Binding a Paenibacillaceae XRE family regulator with an antibody Fv

A helical leucine near the C-terminus of the target, a DNA-binding XRE family transcriptional regulator from Paenibacillaceae, lay where the heavy-chain binding loops of the starting antibody Fv converged. All structures and binding outcomes described here came from computation, and none was measured in an experiment.

Target sequence: MSGQTVKAIRLWLGMSQREMAGRLGVTDSYLCQIEAGRPVSDAIRIKIAQTFDVTAEMLEAIRRAKLADQLLV

Starting Fv: VH: QVQLVQSGSEVKKPGASVKVSCKASGYTLTRYGLSWVRQAPGQGLEWMGWILQFFEATKYGNNLQGRVTVTTDTSTATAYMEVRSLTSDDTAVYYCARSEGASLTSGLAVWGQGTLVTVSS VL: DVVMTQSPLSLPVTLGQPASISCRSSQSLLDQGGINYLNWFQQRPGQSPRRLIYKASNRASGVPDRFSGSGSGTTFTLKISRVEAEDVGIYYCMQSLTFPLTFGQGTKVEIK

Predicted structure:
């Protein structure tokens, strides 16, 4: 799970970095670093699955978008 | 149709390990949370662990964390649960159960048929 | 761990009459988004558990409308408006707010 995936989940949920950071119990700066490429810890991965309603449809859409972006490069 | 089909019953001696399989069909295993739940004879339900492959994340019950490992094999759409260092207290029916989505918030929507593991000398 | 306490543990009922099962959690199951992560399951004799209710009040697909869930925070109720013979079994509540997931002790429903 990458920081780009964390960002995609946040945008799908319609949240600002501040809103998501608050729900995760982390600072805005830390979430910003994650989205910029800092490794996503096991604790954050678990917290996302625990806190937000992440659907299989959302993850499929994220996977397709990531694949399409790689093909454009 | 969405189904979880588990491996057959097992008889083990104390100190051995058991690995129960849970084959998923009708959905993509990696995008859904999968839990393992056990039920000792005449007893209630005990959650043992959880895996979400898309997040590369696992979590275990507090008293079982050292002995239980949950994994997936995406090429065969199969989840596994291994319990090491078995004792008679591990005699139970073991279930795999899938959430409605990736997250825990949807509960345990689809259940396997159960696998009886008997630990006796 | 969140402790889930069911009442009663044994519930003899008369066919066609209502039944009610209570579940209490040791801490609130209401998240910041206003969702209660409380689930109800039915286990018929010799069968796997089956989800009845999720998020406190949402009936799962294929579950008859005689089953309903209510409650918020720490106190929840499962109701069967008119008990049928096929409703015999053990009913469990489960919280899915936080790890580890925890179940109530179960309520055995049987026909008088």
């Amino acid at each position: 799970m990458s920081g780009q995936t964390v960002k995609a989940i946040r945008l799908w949920l319609g949240m600002s970095q501040r809103e998501m950071a608050g729900r995760l119990g982390v600072t805005d700066s830390y979430l910003c670093q994650i989205e910029a490429g800092r490794p996503v810890s096991d604790a954050i991965r678990i917290k996302i699955a625990q806190t937000f309603d992440v659907t299989a449809e959302m993850l499929e859409a994220i996977r397709r978008a990531k694949l399409a972006d790689q093909l454009l490069v | 149709q969405v189904q979880l089909v588990q491996s057959g019953s097992e008889v083990k001696k104390p100190g051995a390990s058991v690995k129960v399989s849970c084959k998923a069909s009708g959905y993509t295993l990696t995008r859904y949370g999968l839990s393992w739940v056990r039920q000792a004879p005449g007893q209630g339900l005990e959650w043992m662990g959880w895996i979400l492959q898309f997040f590369e994340a696992t979590k275990y019950g507090n008293n079982l964390q050292g002995r239980v490992t949950v994994t997936t094999d995406t090429s065969t759409a199969t989840a596994y649960m291994e319990v090491r260092s078995l004792t008679s207290d591990d005699t139970a029916v073991y279930y795999c159960a899938r959430s409605e989505g990736a997250s825990l918030t949807s509960g345990l929507a689809v259940w396997g048929q159960g696998t009886l593991v008997t630990v006796s000398s | 761990d969140v402790v889930m306490t069911q009442s009663p543990l044994s519930l003899p009922v008369t066919l066609g009459q209502p039944a009610s099962i209570s579940c209490r959690s040791s801490q609130s199951l209401l998240d910041q988004g206003g969702i209660n992560y409380l689930n109800w399951f039915q286990q018929r004799p010799g069968q796997s558990p089956r989800r009845l209710i999720y998020k406190a009040s949402n009936r799962a697909s294929g579950v008859p409308d005689r089953f309903s869930g209510s409650g918020s925070g720490t106190t929840f109720t499962l109701k069967i408006s008119r008990v049928e013979a096929e409703d015999v079994g053990i009913y469990y509540c489960m919280q899915s707010l936080t790890f580890p997931l925890t179940f109530g002790q179960g309520t055995k429903v049987e026909i008088k």

Residues are numbered sequentially along each chain, not by an antibody numbering scheme. HC and LC mark the binder's heavy and light chains, and residues without either prefix belong to the target.

That leucine, Leu59, was initially touched by HC Arg31, HC Phe54, HC Phe55 and HC Ala102. Nearby, CDR-H3 formed backbone hydrogen bonds with the target loop around Val54, while the light chain reached Arg23, Ile46, Gln50 and Asp53. Each variant was made from the best design so far, the incumbent, and compared with it.

The first variant carried LC Phe99Leu, in CDR-L3, where the phenylalanine had packed against Ile46 and Gln50. It was predicted to outperform the starting design and became the incumbent. The leucine touched only Gln50. Elsewhere, HC Glu56 gained a hydrogen bond to the backbone of Met1, and LC Leu97 lost its backbone bond to Gln50. A smaller, more flexible side chain may have let the Fv settle more comfortably against this helix.

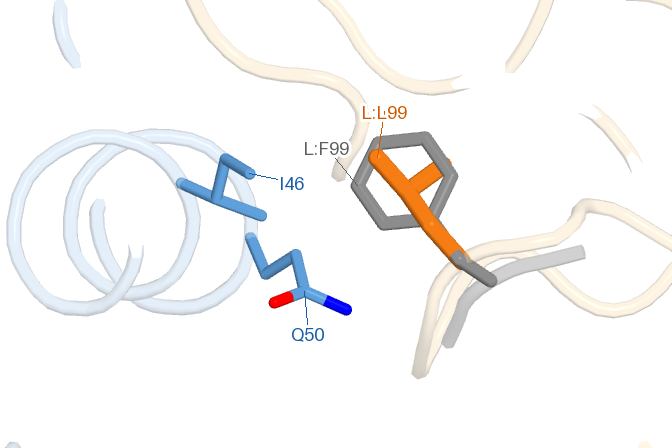
LC Phe99Leu beside Ile46 and Gln50, with the old side chain in gray, the new one in orange and target residues in blue. Dashes in these pictures mark polar contacts in a single prediction; the text goes by what most predictions agree on, which may be fewer bonds.

HC Leu104Ile altered a CDR-H3 residue that had met Ala49 through a hydrogen bond between backbones. Predicted binding improved, and the edit was carried forward. The isoleucine kept that bond and added packing against Ala49 and Gln50, plausibly because branching closer to the backbone put its nonpolar bulk nearer the helix. LC Leu99 exchanged its packing on Gln50 for a backbone hydrogen bond, and HC Phe55 reached Val54, although HC Ala102 left Leu59 and HC Thr105 lost its bond to Asp53.

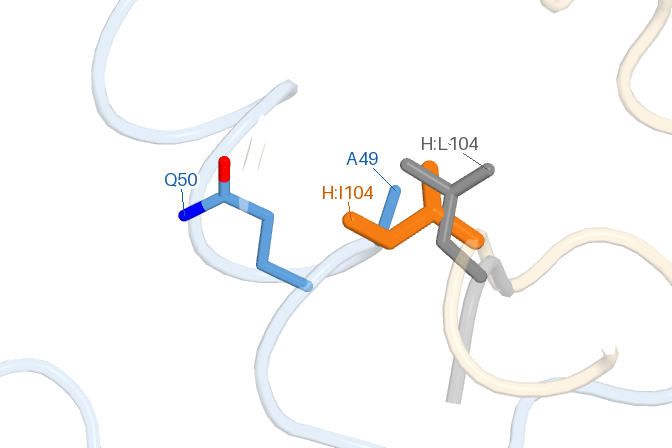
HC Leu104Ile with Ala49 and Gln50.

With HC Phe54Trp, the binder was modified at a CDR-H2 ring that had rested on Leu59. Its computed affinity fell steeply, and the incumbent stood. The variant could not be placed on the target with confidence, so its contacts were unknown. The larger indole may not have fitted the space beside Leu59.

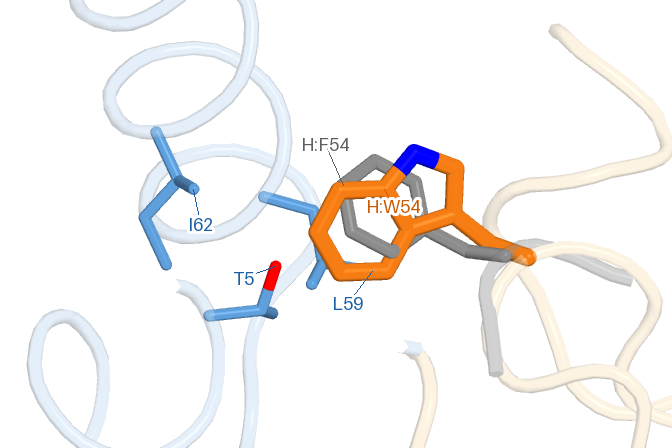
HC Phe54Trp with Thr5, Leu59 and Ile62.

HC Arg31Gly removed a CDR-H1 side chain that had packed against Ala56, Leu59 and Glu60, forming a salt bridge with Glu60 while lying near the like charge of Arg63. This binder was expected to hold the target about as avidly as the incumbent, and it was not adopted. Glycine only grazed Ala56 and Leu59, and HC Phe55 lost contact with Val54. That so much could go at no apparent cost suggested that the arginine's favorable contacts had been offset, perhaps by repulsion from Arg63.

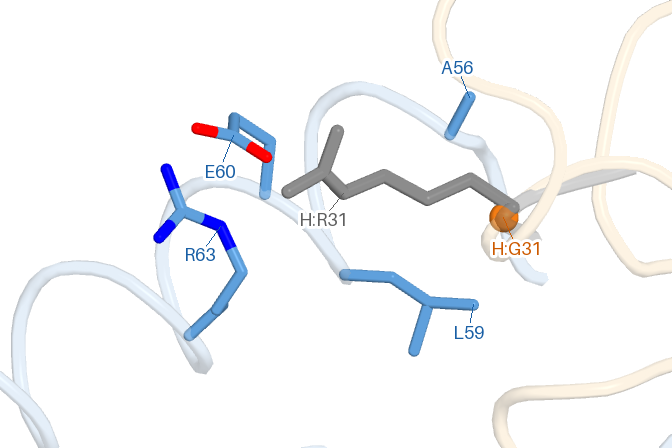
HC Arg31Gly with Ala56, Leu59, Glu60 and Arg63.

LC Leu99Pro replaced the leucine whose backbone was hydrogen bonded to Gln50. The variant was predicted to underperform the incumbent by a wide margin and was discarded. Proline packed against Gln50, but the bond was gone. Because proline lacks an amide hydrogen and restricts the backbone, it may have both prevented that bond and distorted CDR-L3.

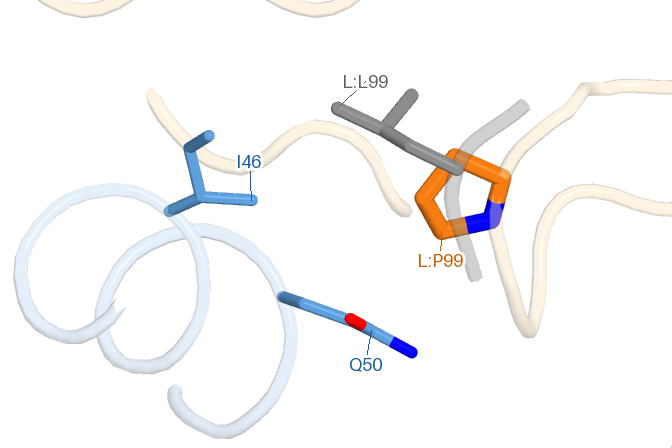
LC Leu99Pro with Ile46 and Gln50.

HC Arg31Leu again changed the arginine that lay across Ala56, Leu59 and Glu60, pairing with the glutamate close to Arg63. Modelled binding improved, and this variant became the incumbent. Leucine preserved the packing on those residues without carrying a charge. HC Phe54 gained contact with Arg63, while HC Phe55 lost Val54. Taken with the glycine result, this suggested that nonpolar packing was useful here and that the positive charge had been a net burden despite its salt bridge.

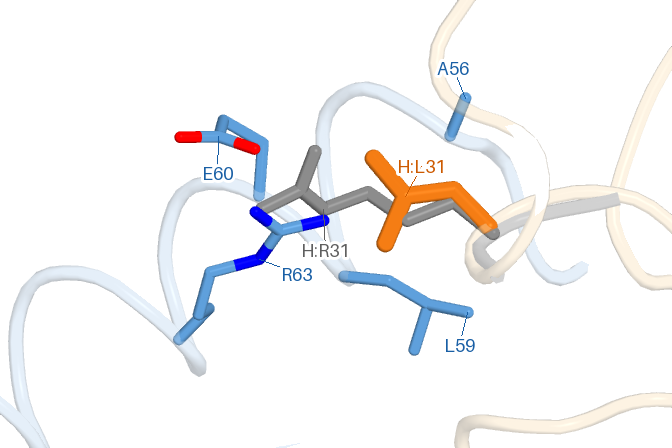
HC Arg31Leu with Ala56, Leu59, Glu60 and Arg63.

Through LC Thr98Gln, a CDR-L3 residue that had hydrogen bonded to Gln50 was lengthened. Predicted affinity held roughly steady, leaving the incumbent in place. The new glutamine made only fleeting contact with Gln50. The threonine's bond had probably contributed little, as is common where water competes for polar groups.

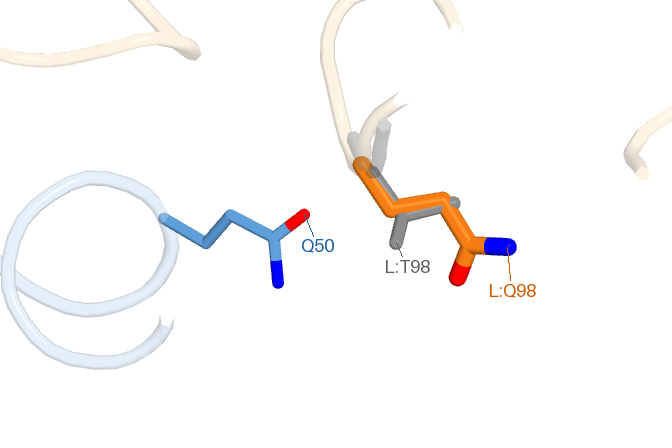
LC Thr98Gln with Gln50.

HC Thr30Glu introduced an acid at a CDR-H1 position with no persistent target contact. The resulting binder was expected to bind about as avidly as the incumbent and was set aside. The glutamate did form a salt bridge with Arg63, but the cost of desolvating and ordering these flexible side chains may have cancelled the attraction.

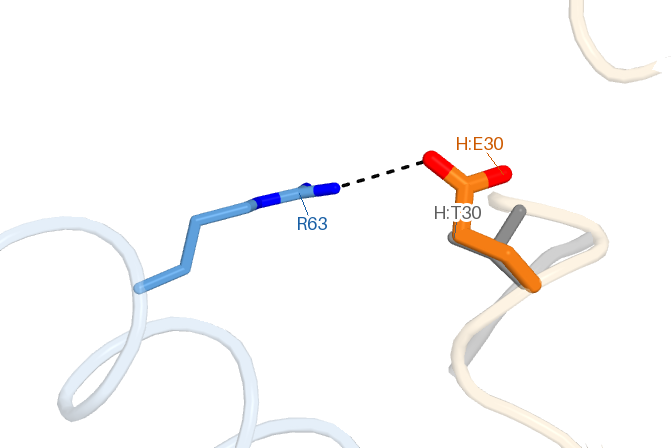
HC Thr30Glu with Arg63.

HC Thr30Ser trimmed a methyl group from the same unengaged threonine. In the prediction it roughly matched the incumbent, which was retained. Serine likewise made no lasting contact, consistent with a position peripheral to the interface.

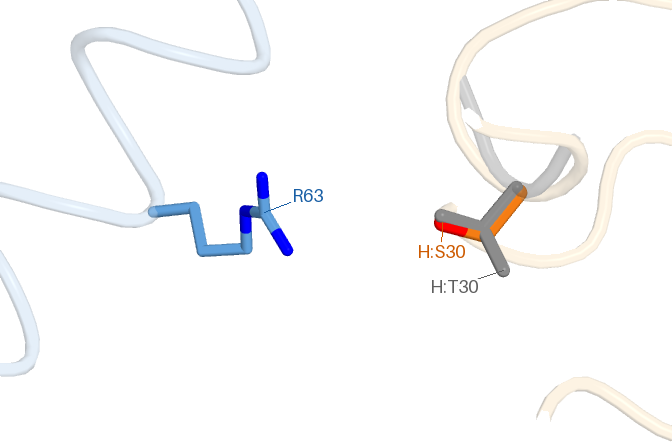
HC Thr30Ser with Arg63.

HC Thr105Leu enlarged a CDR-H3 residue that by then only brushed Gln50. Computed binding persisted essentially unchanged, and the edit was not kept. The leucine packed against Phe52 and Asp53, but HC Ser103 lost its hydrogen bond to the Phe52 backbone, and LC Leu99 reverted from bonding with Gln50 to packing on it. The gains and losses appeared to balance.

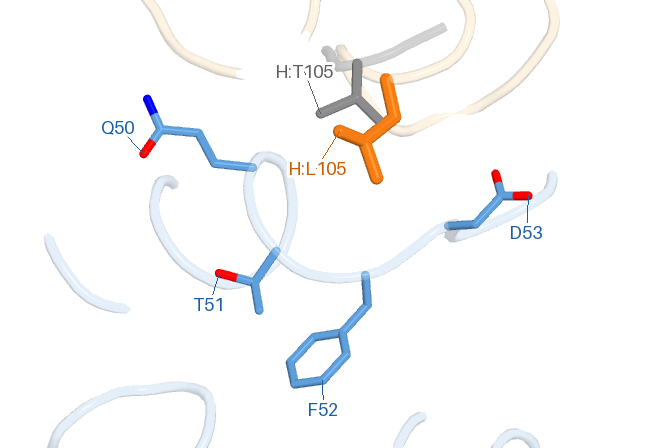
HC Thr105Leu with Gln50, Thr51, Phe52 and Asp53.

HC Thr28Glu placed a negative charge on a CDR-H1 residue that had scarcely reached Arg63. Modelled affinity stayed about level, so the incumbent remained. The glutamate was equally marginal in its contact and formed no salt bridge, presumably because it lay too far out for its charge to matter.

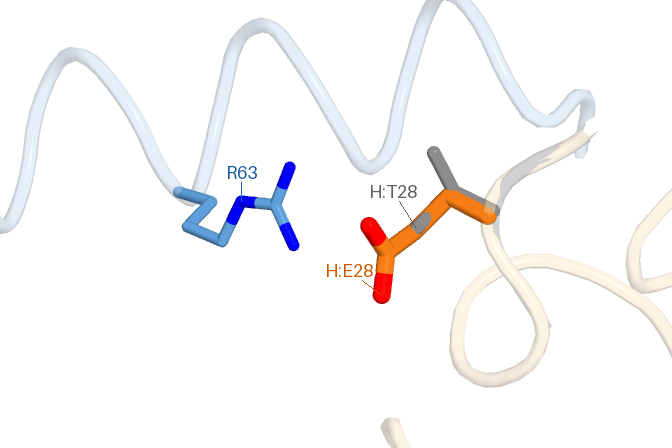
HC Thr28Glu with Arg63.

HC Lys59Asn shortened and neutralized a CDR-H2 side chain that had packed against Ile46. This binder was expected to bind with much the same avidity as the incumbent and did not replace it. Asparagine still touched Ile46, so that contact seemed to require neither length nor charge. The backbone bond from LC Leu99 to Gln50 disappeared without an evident penalty.

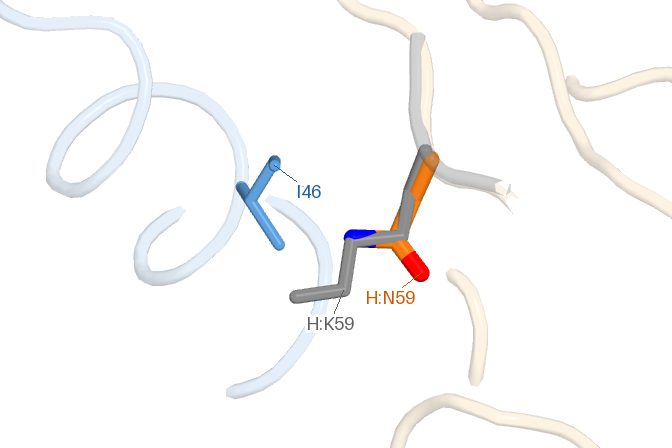
HC Lys59Asn with Ile46.

LC Leu99Tyr put an aromatic ring in place of the leucine whose backbone engaged Gln50. It was predicted to underperform the incumbent and was dropped. Tyrosine packed against Ile46 and Gln50, as the original phenylalanine had, and lacked the backbone bond. Since HC Thr105Leu and HC Lys59Asn had shed that bond at no clear cost, its loss alone was unlikely to explain either this result or that of proline. Aromatic bulk seemed the likelier problem here, as both phenylalanine and tyrosine fared worse than leucine.

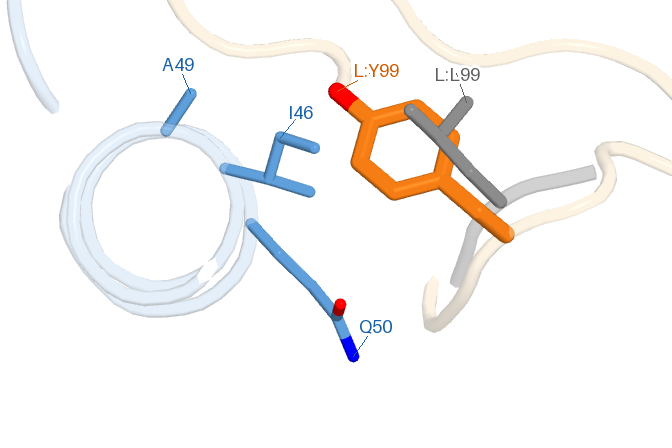
LC Leu99Tyr with Ile46, Ala49 and Gln50.

HC Phe54Leu substituted an aliphatic side chain for the ring that now touched both Leu59 and Arg63. Predicted binding deteriorated sharply, and the incumbent was kept. As with tryptophan, no reliable bound arrangement emerged, so there were no contacts to explain the result. The failure of both a larger and a smaller hydrophobic residue suggested that the size and flat shape of the phenyl ring mattered.

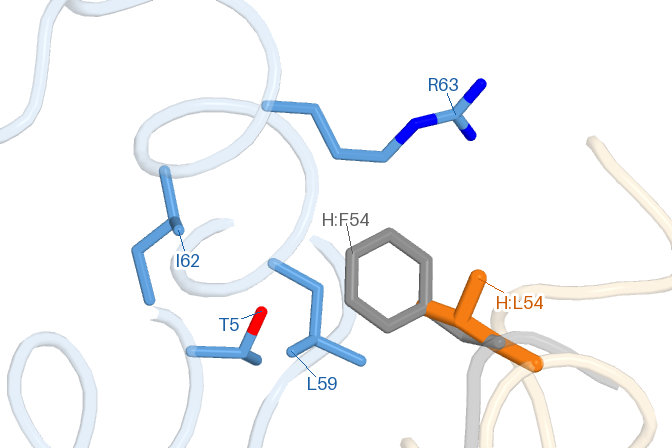
HC Phe54Leu with Thr5, Leu59, Ile62 and Arg63.

HC Phe55Tyr added a hydroxyl to the CDR-H2 ring that packed among Met1, Ile9, Arg45, Ile48, Ala49 and Leu59, at a residue whose backbone bonded to Arg45. Computed affinity held about steady, and the phenylalanine was retained. Tyrosine reproduced all of these contacts. However, HC Ser103 traded its hydrogen bonds with Phe52 and Val54 for packing on Asp53, and HC Leu31 lost Leu59. The pocket apparently accommodated the hydroxyl through small shifts nearby, without net benefit.

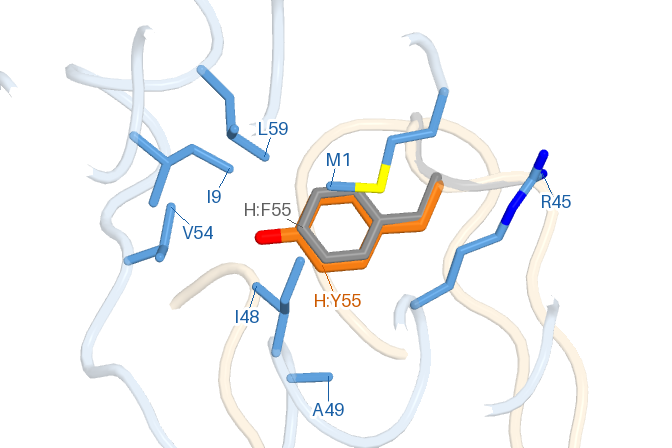
HC Phe55Tyr with Met1, Ile9, Arg45, Ile48, Ala49, Val54 and Leu59.

The best design overall combined LC Phe99Leu, HC Leu104Ile and HC Arg31Leu. It was predicted to bind far better than the starting Fv, and its interface was modelled with confidence.

Final Fv: VH: QVQLVQSGSEVKKPGASVKVSCKASGYTLTLYGLSWVRQAPGQGLEWMGWILQFFEATKYGNNLQGRVTVTTDTSTATAYMEVRSLTSDDTAVYYCARSEGASITSGLAVWGQGTLVTVSS VL: DVVMTQSPLSLPVTLGQPASISCRSSQSLLDQGGINYLNWFQQRPGQSPRRLIYKASNRASGVPDRFSGSGSGTTFTLKISRVEAEDVGIYYCMQSLTLPLTFGQGTKVEIK

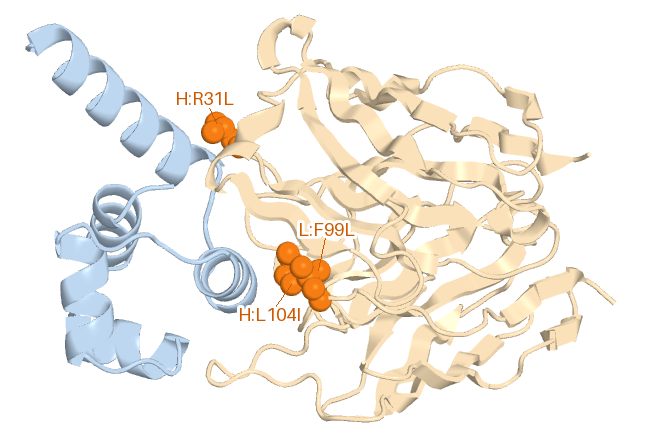
The whole final complex, with the target in pale blue, the binder in pale orange and the side chains that differ from the start as orange spheres.

The predictions favored a binder built around Leu59 and the adjoining, largely nonpolar pocket. That pocket took phenylalanine or tyrosine at HC 55, whereas HC 54 needed phenylalanine among the residues tried. An uncharged leucine at HC 31 best covered Ala56, Leu59 and Glu60. Along Ala49 and Gln50, the preference was for isoleucine at HC 104 and leucine at LC 99. The final model also retained the CDR-H3 backbone bonds to Ala49 and Val54 and the salt bridge from HC Glu56 to Arg45, although their individual worth was not isolated.

The same predictions argued against tryptophan or leucine at HC 54, proline or an aromatic ring at LC 99, and arginine at HC 31 beside Arg63. Edits at HC 28, HC 30, HC 59, HC 105 and LC 98 made little difference, even when they added a salt bridge or new packing. Well-fitted nonpolar side chains were thus favored over extra charge at the rim.